Student: How does a binder grip a surface where oily side chains sit among charged ones? The target is a bacterial ACB domain-containing protein.

Its sequence is: MSDTKKKFEAAAAAVLKAKKDPGSDMKLKLYAHYKQGTEGDVQGDKPGFTDFVNRAKYEAWAKLKGMSADDAQNAYIKLVDRITRE

The starting minibinder, of 91 residues, is: SEKEELLKVYYSLLKSIIPEPSPSSAEIVNKFLEENKGTEKAKLMMEFVDLSNEMFSLISKIADNPDDEELKRKQKEVEKKVEEVFEKVFA

Backbone model:
Amino acid sequence: MSDTKKKFEAAAAAVLKAKKDPGSDMKLKLYAHYKQGTEGDVQGDKPGFTDFVNRAKYEAWAKLKGMSADDAQNAYIKLVDRITRE
Amino acid sequence: SEKEELLKVYYSLLKSIIPEPSPSSAEIVNKFLEENKGTEKAKLMMEFVDLSNEMFSLISKIADNPDDEELKRKQKEVEKKVEEVFEKVFA
């Protein structure tokens, strides 16, 4: 297991213990980077207009298309670090 | 109820830290529109959907530009409209 992957898994566990709601913008960023870091580029068809939460999640993940697993995991770690310092 | 189901969709965003699929709002919305076809409630539901998509578009822009205070003000304004229309849909 790479050093980045170990830190990423630790960050995922730590974010569940955050005392303060990081806000919807940060939650979408966390979701997107987690998916890119674990599953790669966005998969499946874009959800329709009336499926608005899943549509937002899909669009956030799609923005990261082409980002490597290491880069996505490092970005996730940084996001969690910012959340847990607040 | 349809109201409770849509609240669960919104609450699923609160759990976006956990990378699980959210419940779909599409079936709830489409059923509501069919049941209320041609009524003011159907019009209000479509307004709610439009505002929800606008709100999430703003949230996405804020994620890209976290220091943009004008985007944050716009998002709060749209969020308030979403809440107001949501209550009218189920009033």

Tutor: It has to cover the oily patches while leaving polar groups access to water or a bonding partner. All structures and outcomes here are computed, with nothing measured in a lab. Each trial is compared with the working design, the best so far.

Student: Is L14M with S52T a predicted upgrade?

Tutor: No, a large downgrade, with no reliable bound arrangement. Binder Leu14 originally grazes target Asp21 and Lys27, while binder Ser52 rests against target Phe52. Threonine's extra methyl may crowd that ring, but either substitution could be responsible.

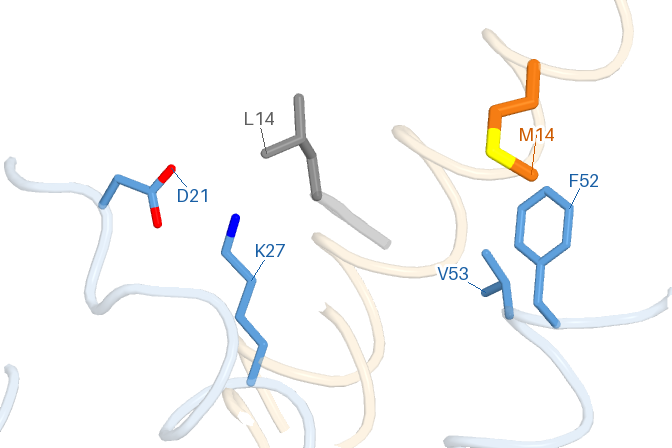
L14M overlaid on the earlier pose, with the old side chain gray, the new one orange, and target Asp21, Lys27, Phe52 and Val53 blue. The close-ups each come from a single predicted structure, whose polar contacts are dashed; only those that persist from model to model count as bonds in the text.

Student: Do L14M, I18F, S52R and I59L make a stronger or weaker predicted binder?

Tutor: A far weaker one, which cannot be placed confidently. Besides the previous two positions, this alters binder Ile18, against target Leu16, and binder Ile59, against target Ser24, Asp25 and Leu28. The new shapes may fit poorly.

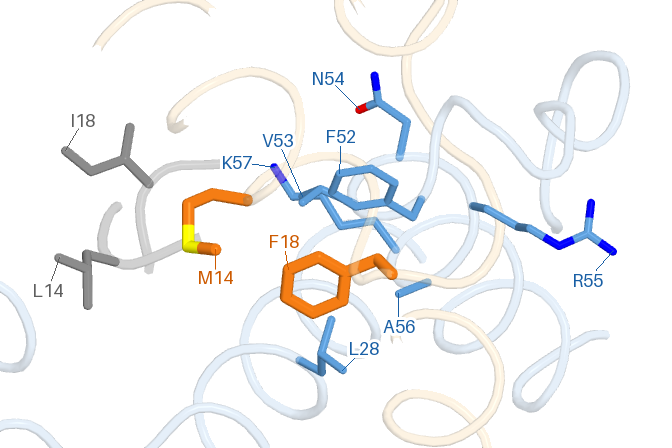
I18F and L14M overlaid on the earlier pose, with target Leu28, Phe52 and Lys57.

Student: What would you expect from V9A, D50K, N53H and E79Q?

Tutor: Expect much weaker binding, with no dependable pose. Binder Val9 originally touches target Val53, and binder Glu79 has no steady partner. Binder Asp50 and Asn53 lie against target Phe49, the asparagine hydrogen-bonding to its backbone, so disturbing that patch is one possible cause.

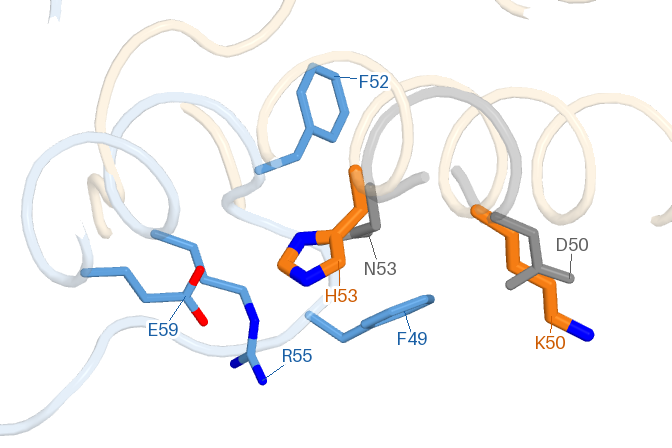
N53H and D50K overlaid on the earlier pose, with target Phe49, Phe52 and Arg55.

Student: After P19W, N53M, F56I and I59W, how well is it expected to bind?

Tutor: Probably far less well, and its placement becomes uncertain. Binder Pro19 normally meets target Tyr34, and binder Phe56 covers target Phe52, Val53 and Ala56. Removing that ring while adding bulky tryptophans elsewhere could spoil the fit in several places.

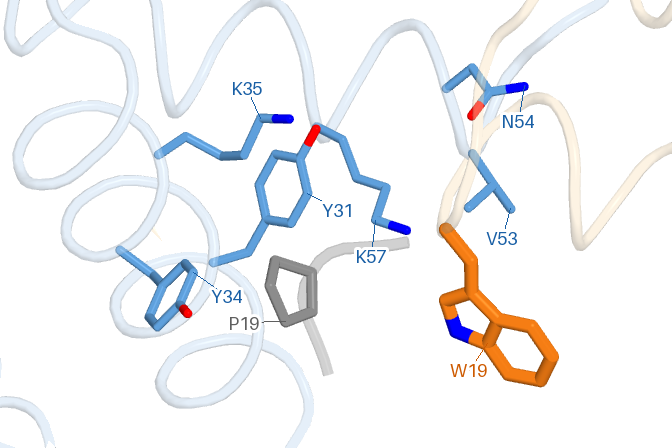
P19W overlaid on the earlier pose, with target Tyr31, Tyr34 and Lys35.

Student: Is the target predicted to be bound less tightly after A26Q?

Tutor: No, about equally tightly, so the working design stays. Ala26, in binder helix 2, touches target Thr50 and Asp51 and shares a backbone hydrogen bond with Thr50. Glutamine only brushes that loop, suggesting these contacts are dispensable.

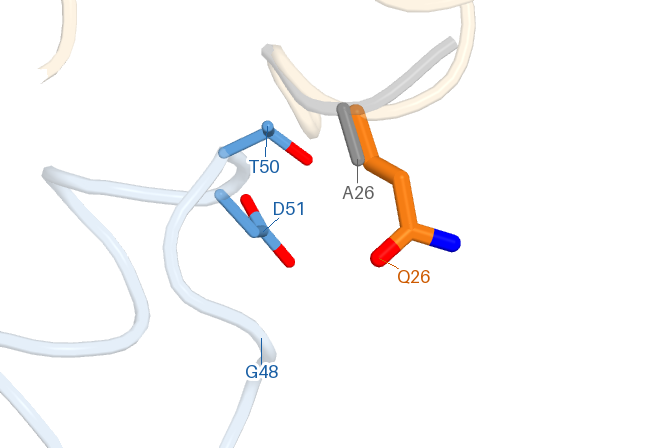
A26Q with target Gly48, Thr50 and Asp51.

Student: Is S22H with N53W predicted to be affinity-enhancing, affinity-reducing or neutral?

Tutor: Strongly affinity-reducing, with no trustworthy pose. Binder Ser22 originally hydrogen-bonds to target Asn54 and Lys57, and binder Asn53 to the backbone of target Phe49. Larger rings may be unable to preserve this close polar fit.

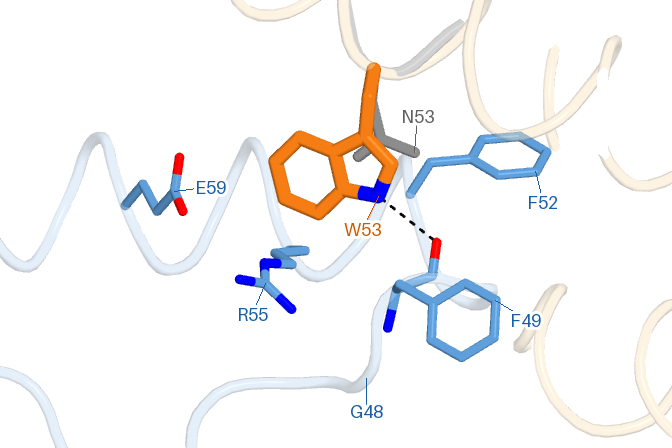
N53W with target Phe49, Phe52, Arg55 and Glu59.

Student: Are S25K, S52K, I59K and I62K a predicted upgrade?

Tutor: No, a severe downgrade, without a convincing complex. The two binder serines originally contact target Phe52, and both isoleucines contact target Asp25. Lysine might seem suited to aspartate, but burying long, charged side chains is probably costly.

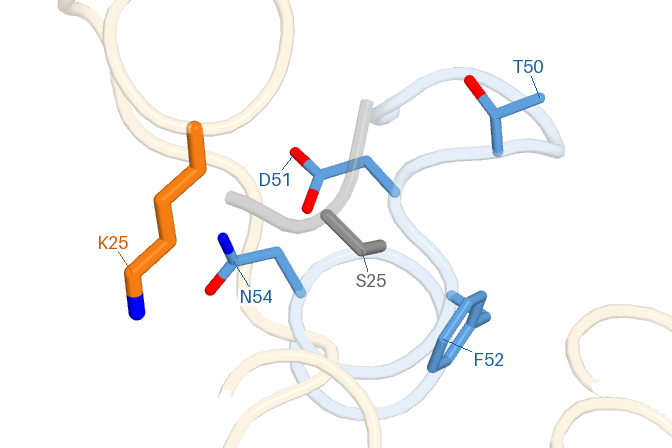
S25K overlaid on the earlier pose, with target Thr50, Asp51 and Phe52.

Student: Does S25Y alone give a stronger or weaker modelled binder?

Tutor: A weaker one. Binder Ser25 hydrogen-bonds to the backbones of target Thr50 and Phe52, and through its own backbone to target Asp51. Tyrosine merely skims Asp51, and binder Ser22 and Ala26 lose backbone hydrogen bonds too. Serine's small size apparently lets this whole stretch approach closely.

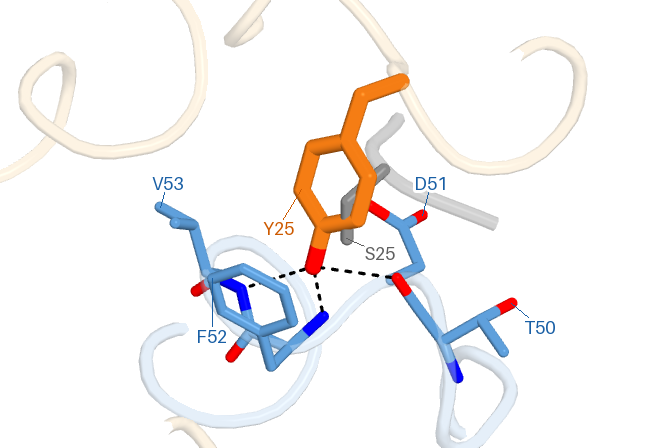
S25Y with target Thr50, Asp51, Phe52 and Val53.

Student: What would you expect from Y10F, K15E, P21E and S52A?

Tutor: Expect stronger binding, probably; all four enter the working design. Binder positions 10 and 52 each shed a hydroxyl while staying against target Phe52, plausibly suiting its oily ring. Binder Glu15 and Glu21 lightly touch target Lys27 and Lys57, respectively, while binder Val9 loses contact with target Val53. No single substitution can take the credit.

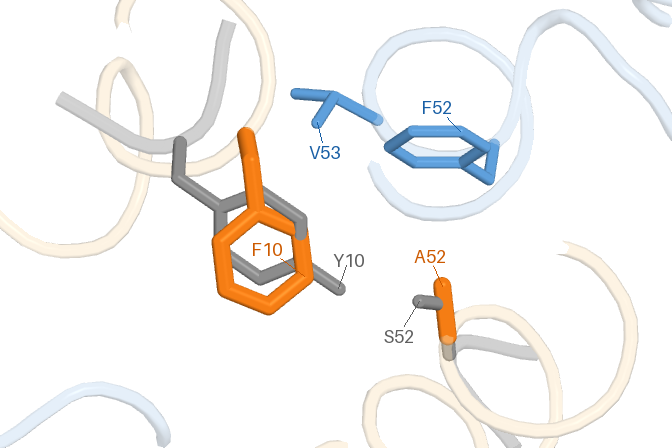
Y10F and S52A with target Phe52 and Val53.

Student: How well is it expected to bind after L13Y, L14Y, A26N and F48I?

Tutor: Probably much less well, with no clear docking position. Beforehand, binder Leu13 meets target Leu28, binder Phe48 meets target Phe52, and the backbones of binder Leu14 and Ala26 bond to target Lys27 and Thr50. Reshaping the hydrophobic contacts may be the problem.

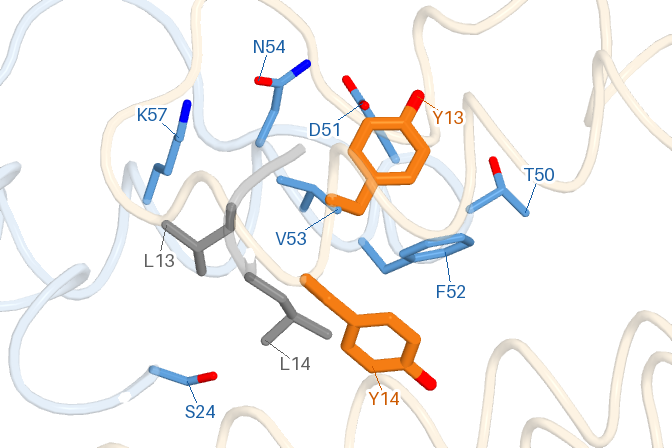
L14Y and L13Y overlaid on the earlier pose, with target Ser24, Phe52 and Val53.

Student: Will predicted binding be less tight after I18E and S57D?

Tutor: No, tighter, and both are carried forward. Binder Glu18 keeps isoleucine's contact with target Leu16, while binder Asp57 approaches target Glu59, a like charge. Neither explains the gain. It may be indirect: binder Glu21 now touches and hydrogen-bonds to target Tyr31, and binder Ser22 settles against target Val53.

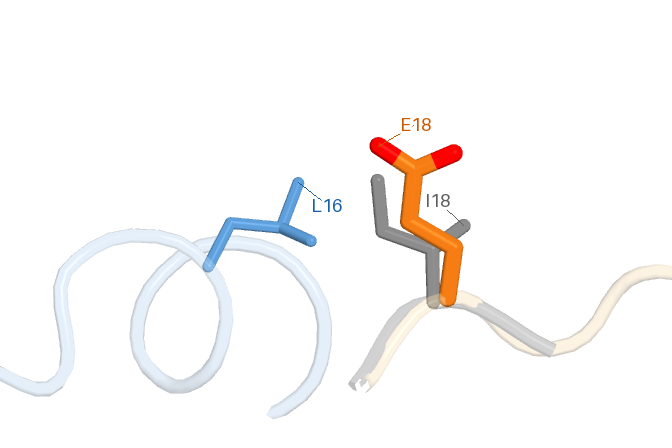
I18E with target Leu16.

Student: How would you classify the predicted effect of F10Y, L14M, E18I and E21P?

Tutor: Sharply affinity-reducing, leaving the pose unresolved. Three substitutions restore starting residues, and proline cannot reproduce binder Glu21's hydrogen bond to target Tyr31 or its salt bridge with target Lys35. L14M again accompanies a large loss, but is not isolated.

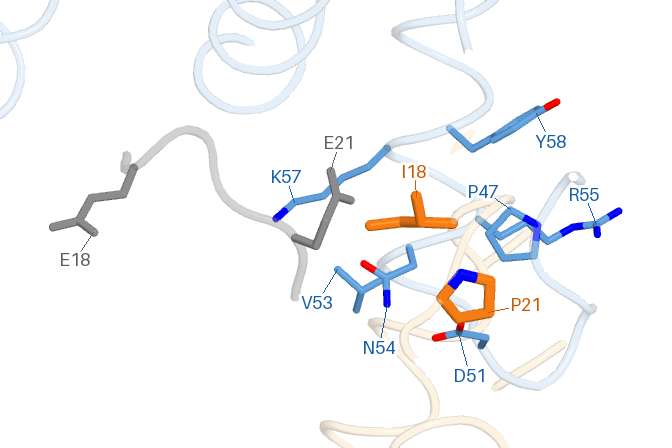
E21P and E18I overlaid on the earlier pose, with target Val53, Asn54, Lys57 and Tyr58.

Student: Is S24R a predicted upgrade?

Tutor: No, a large downgrade. Binder Ser24 hydrogen-bonds to target Asp51, and this substitution alone leaves no reliable pose. Arginine offers the complementary charge, but is probably too long for a spot that suits a short hydroxyl side chain.

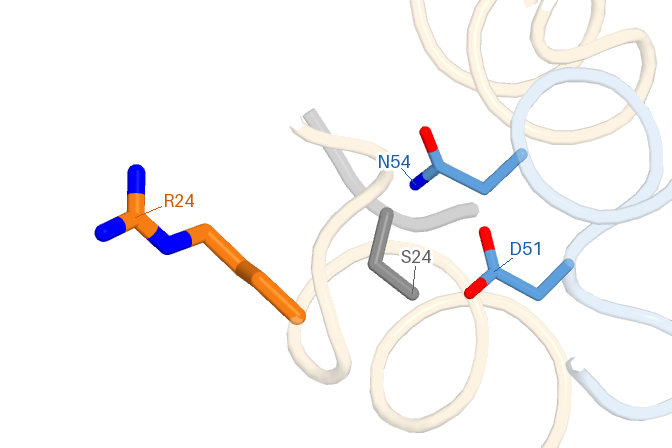
S24R overlaid on the earlier pose, with target Asp51 and Asn54.

Student: Is the A63N variant modelled as a stronger or weaker binder?

Tutor: A weaker one. Binder Ala63 sits against target Asp25 and Lys29. Asparagine keeps both contacts and adds a hydrogen bond to the Asp25 backbone, but binder Glu21 stops nestling against target Tyr31. The new bond may not repay that loss and the cost of stripping water from an amide.

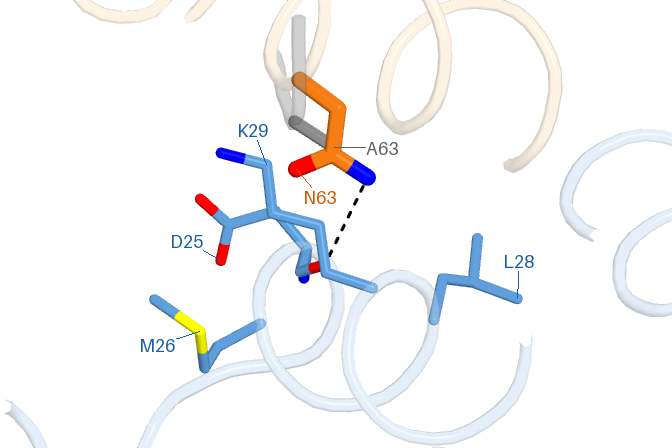
A63N with target Asp25, Leu28 and Lys29.

Student: What would you expect from L14K?

Tutor: Expect stronger binding, probably, and it joins the working design. Binder position 14 keeps its backbone hydrogen bond to target Lys27 but gives up contact with target Ser24, which binder Leu13 takes over. Perhaps a water-friendly lysine lets helix 1 settle better.

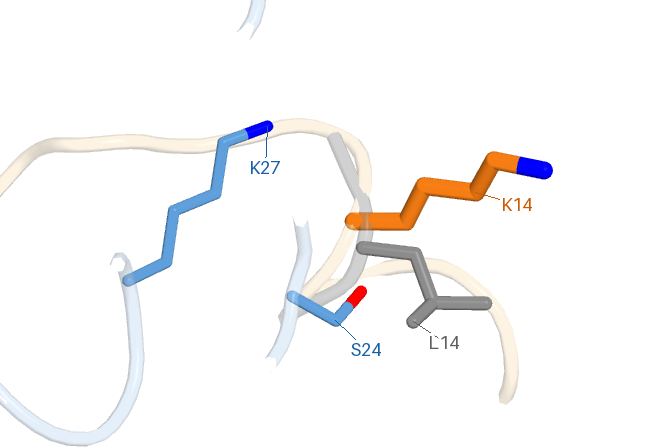
L14K with target Ser24 and Lys27.

Student: After A26S and A63E, how well is it expected to bind?

Tutor: Probably far less well. Binder Ser26 trades alanine's backbone-to-backbone bond with target Thr50 for other hydrogen bonds to Thr50 and Asp51. Binder Glu63 forms a salt bridge with target Lys63 but loses contact with target Asp25. These mostly attractive contacts do not explain so large a drop.

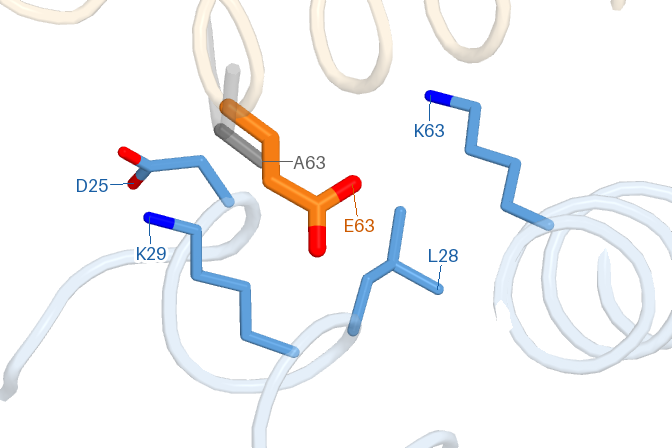
A63E with target Asp25, Lys29 and Lys63.

Student: Will predicted binding be less tight after A26L?

Tutor: No, about equally tight, and alanine stays. Binder Leu26 still touches target Asp51 but loses the backbone bond to target Thr50. As with glutamine, that bond appears optional.

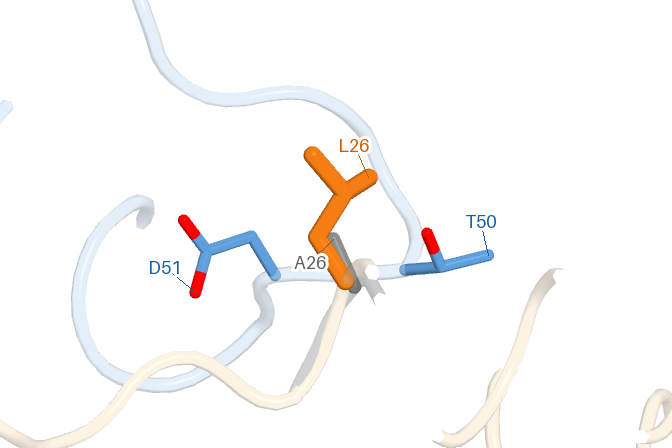
A26L with target Thr50 and Asp51.

Student: Which design comes out best overall?

Tutor: The one carrying Y10F, L14K, K15E, I18E, P21E, S52A and S57D. It is predicted to bind far better than the start, with a confidently modelled interface.

Its sequence is: SEKEELLKVFYSLKESIEPEESPSSAEIVNKFLEENKGTEKAKLMMEFVDLANEMFDLISKIADNPDDEELKRKQKEVEKKVEEVFEKVFA

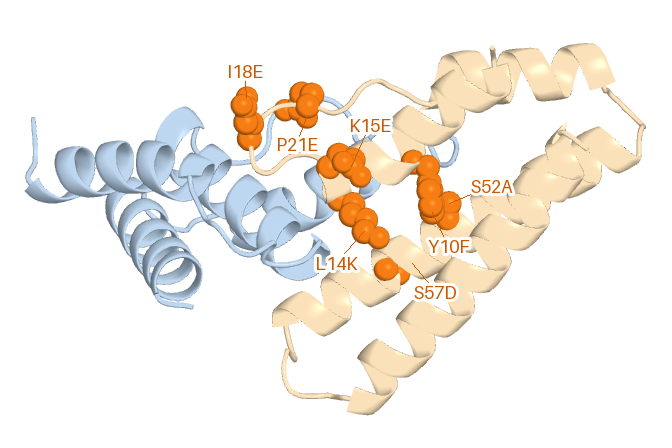
The final complex, with the target pale blue, the binder pale orange, and side chains that differ from the start as orange spheres.

Student: So what does this target want from a binder?

Tutor: The predictions favor a largely nonpolar cradle for target Phe52, built from binder Phe10, Phe48, Ala52 and Phe56, with binder Val49 and Asn53 against target Phe49. Beside it, they favor small hydrogen-bonding residues: binder Ser22, Ser24 and Ser25 follow the target from Thr50 to Lys57. The clearest evidence is for the latter two serines, where a single bulky replacement lowers predicted binding.

Elsewhere, binder Leu13 and Ile17 supply hydrophobic contacts, binder Glu21 reaches target Tyr31 and Lys35, and binder Asp64 pairs with target Lys63. On the binder, lysine is favored over leucine at 14 and alanine over asparagine at 63, while 26 tolerates glutamine or leucine. The predictions argue against crowding the serines, reshaping several packed positions at once, or assuming that an extra hydrogen bond or opposite charge will help regardless of fit.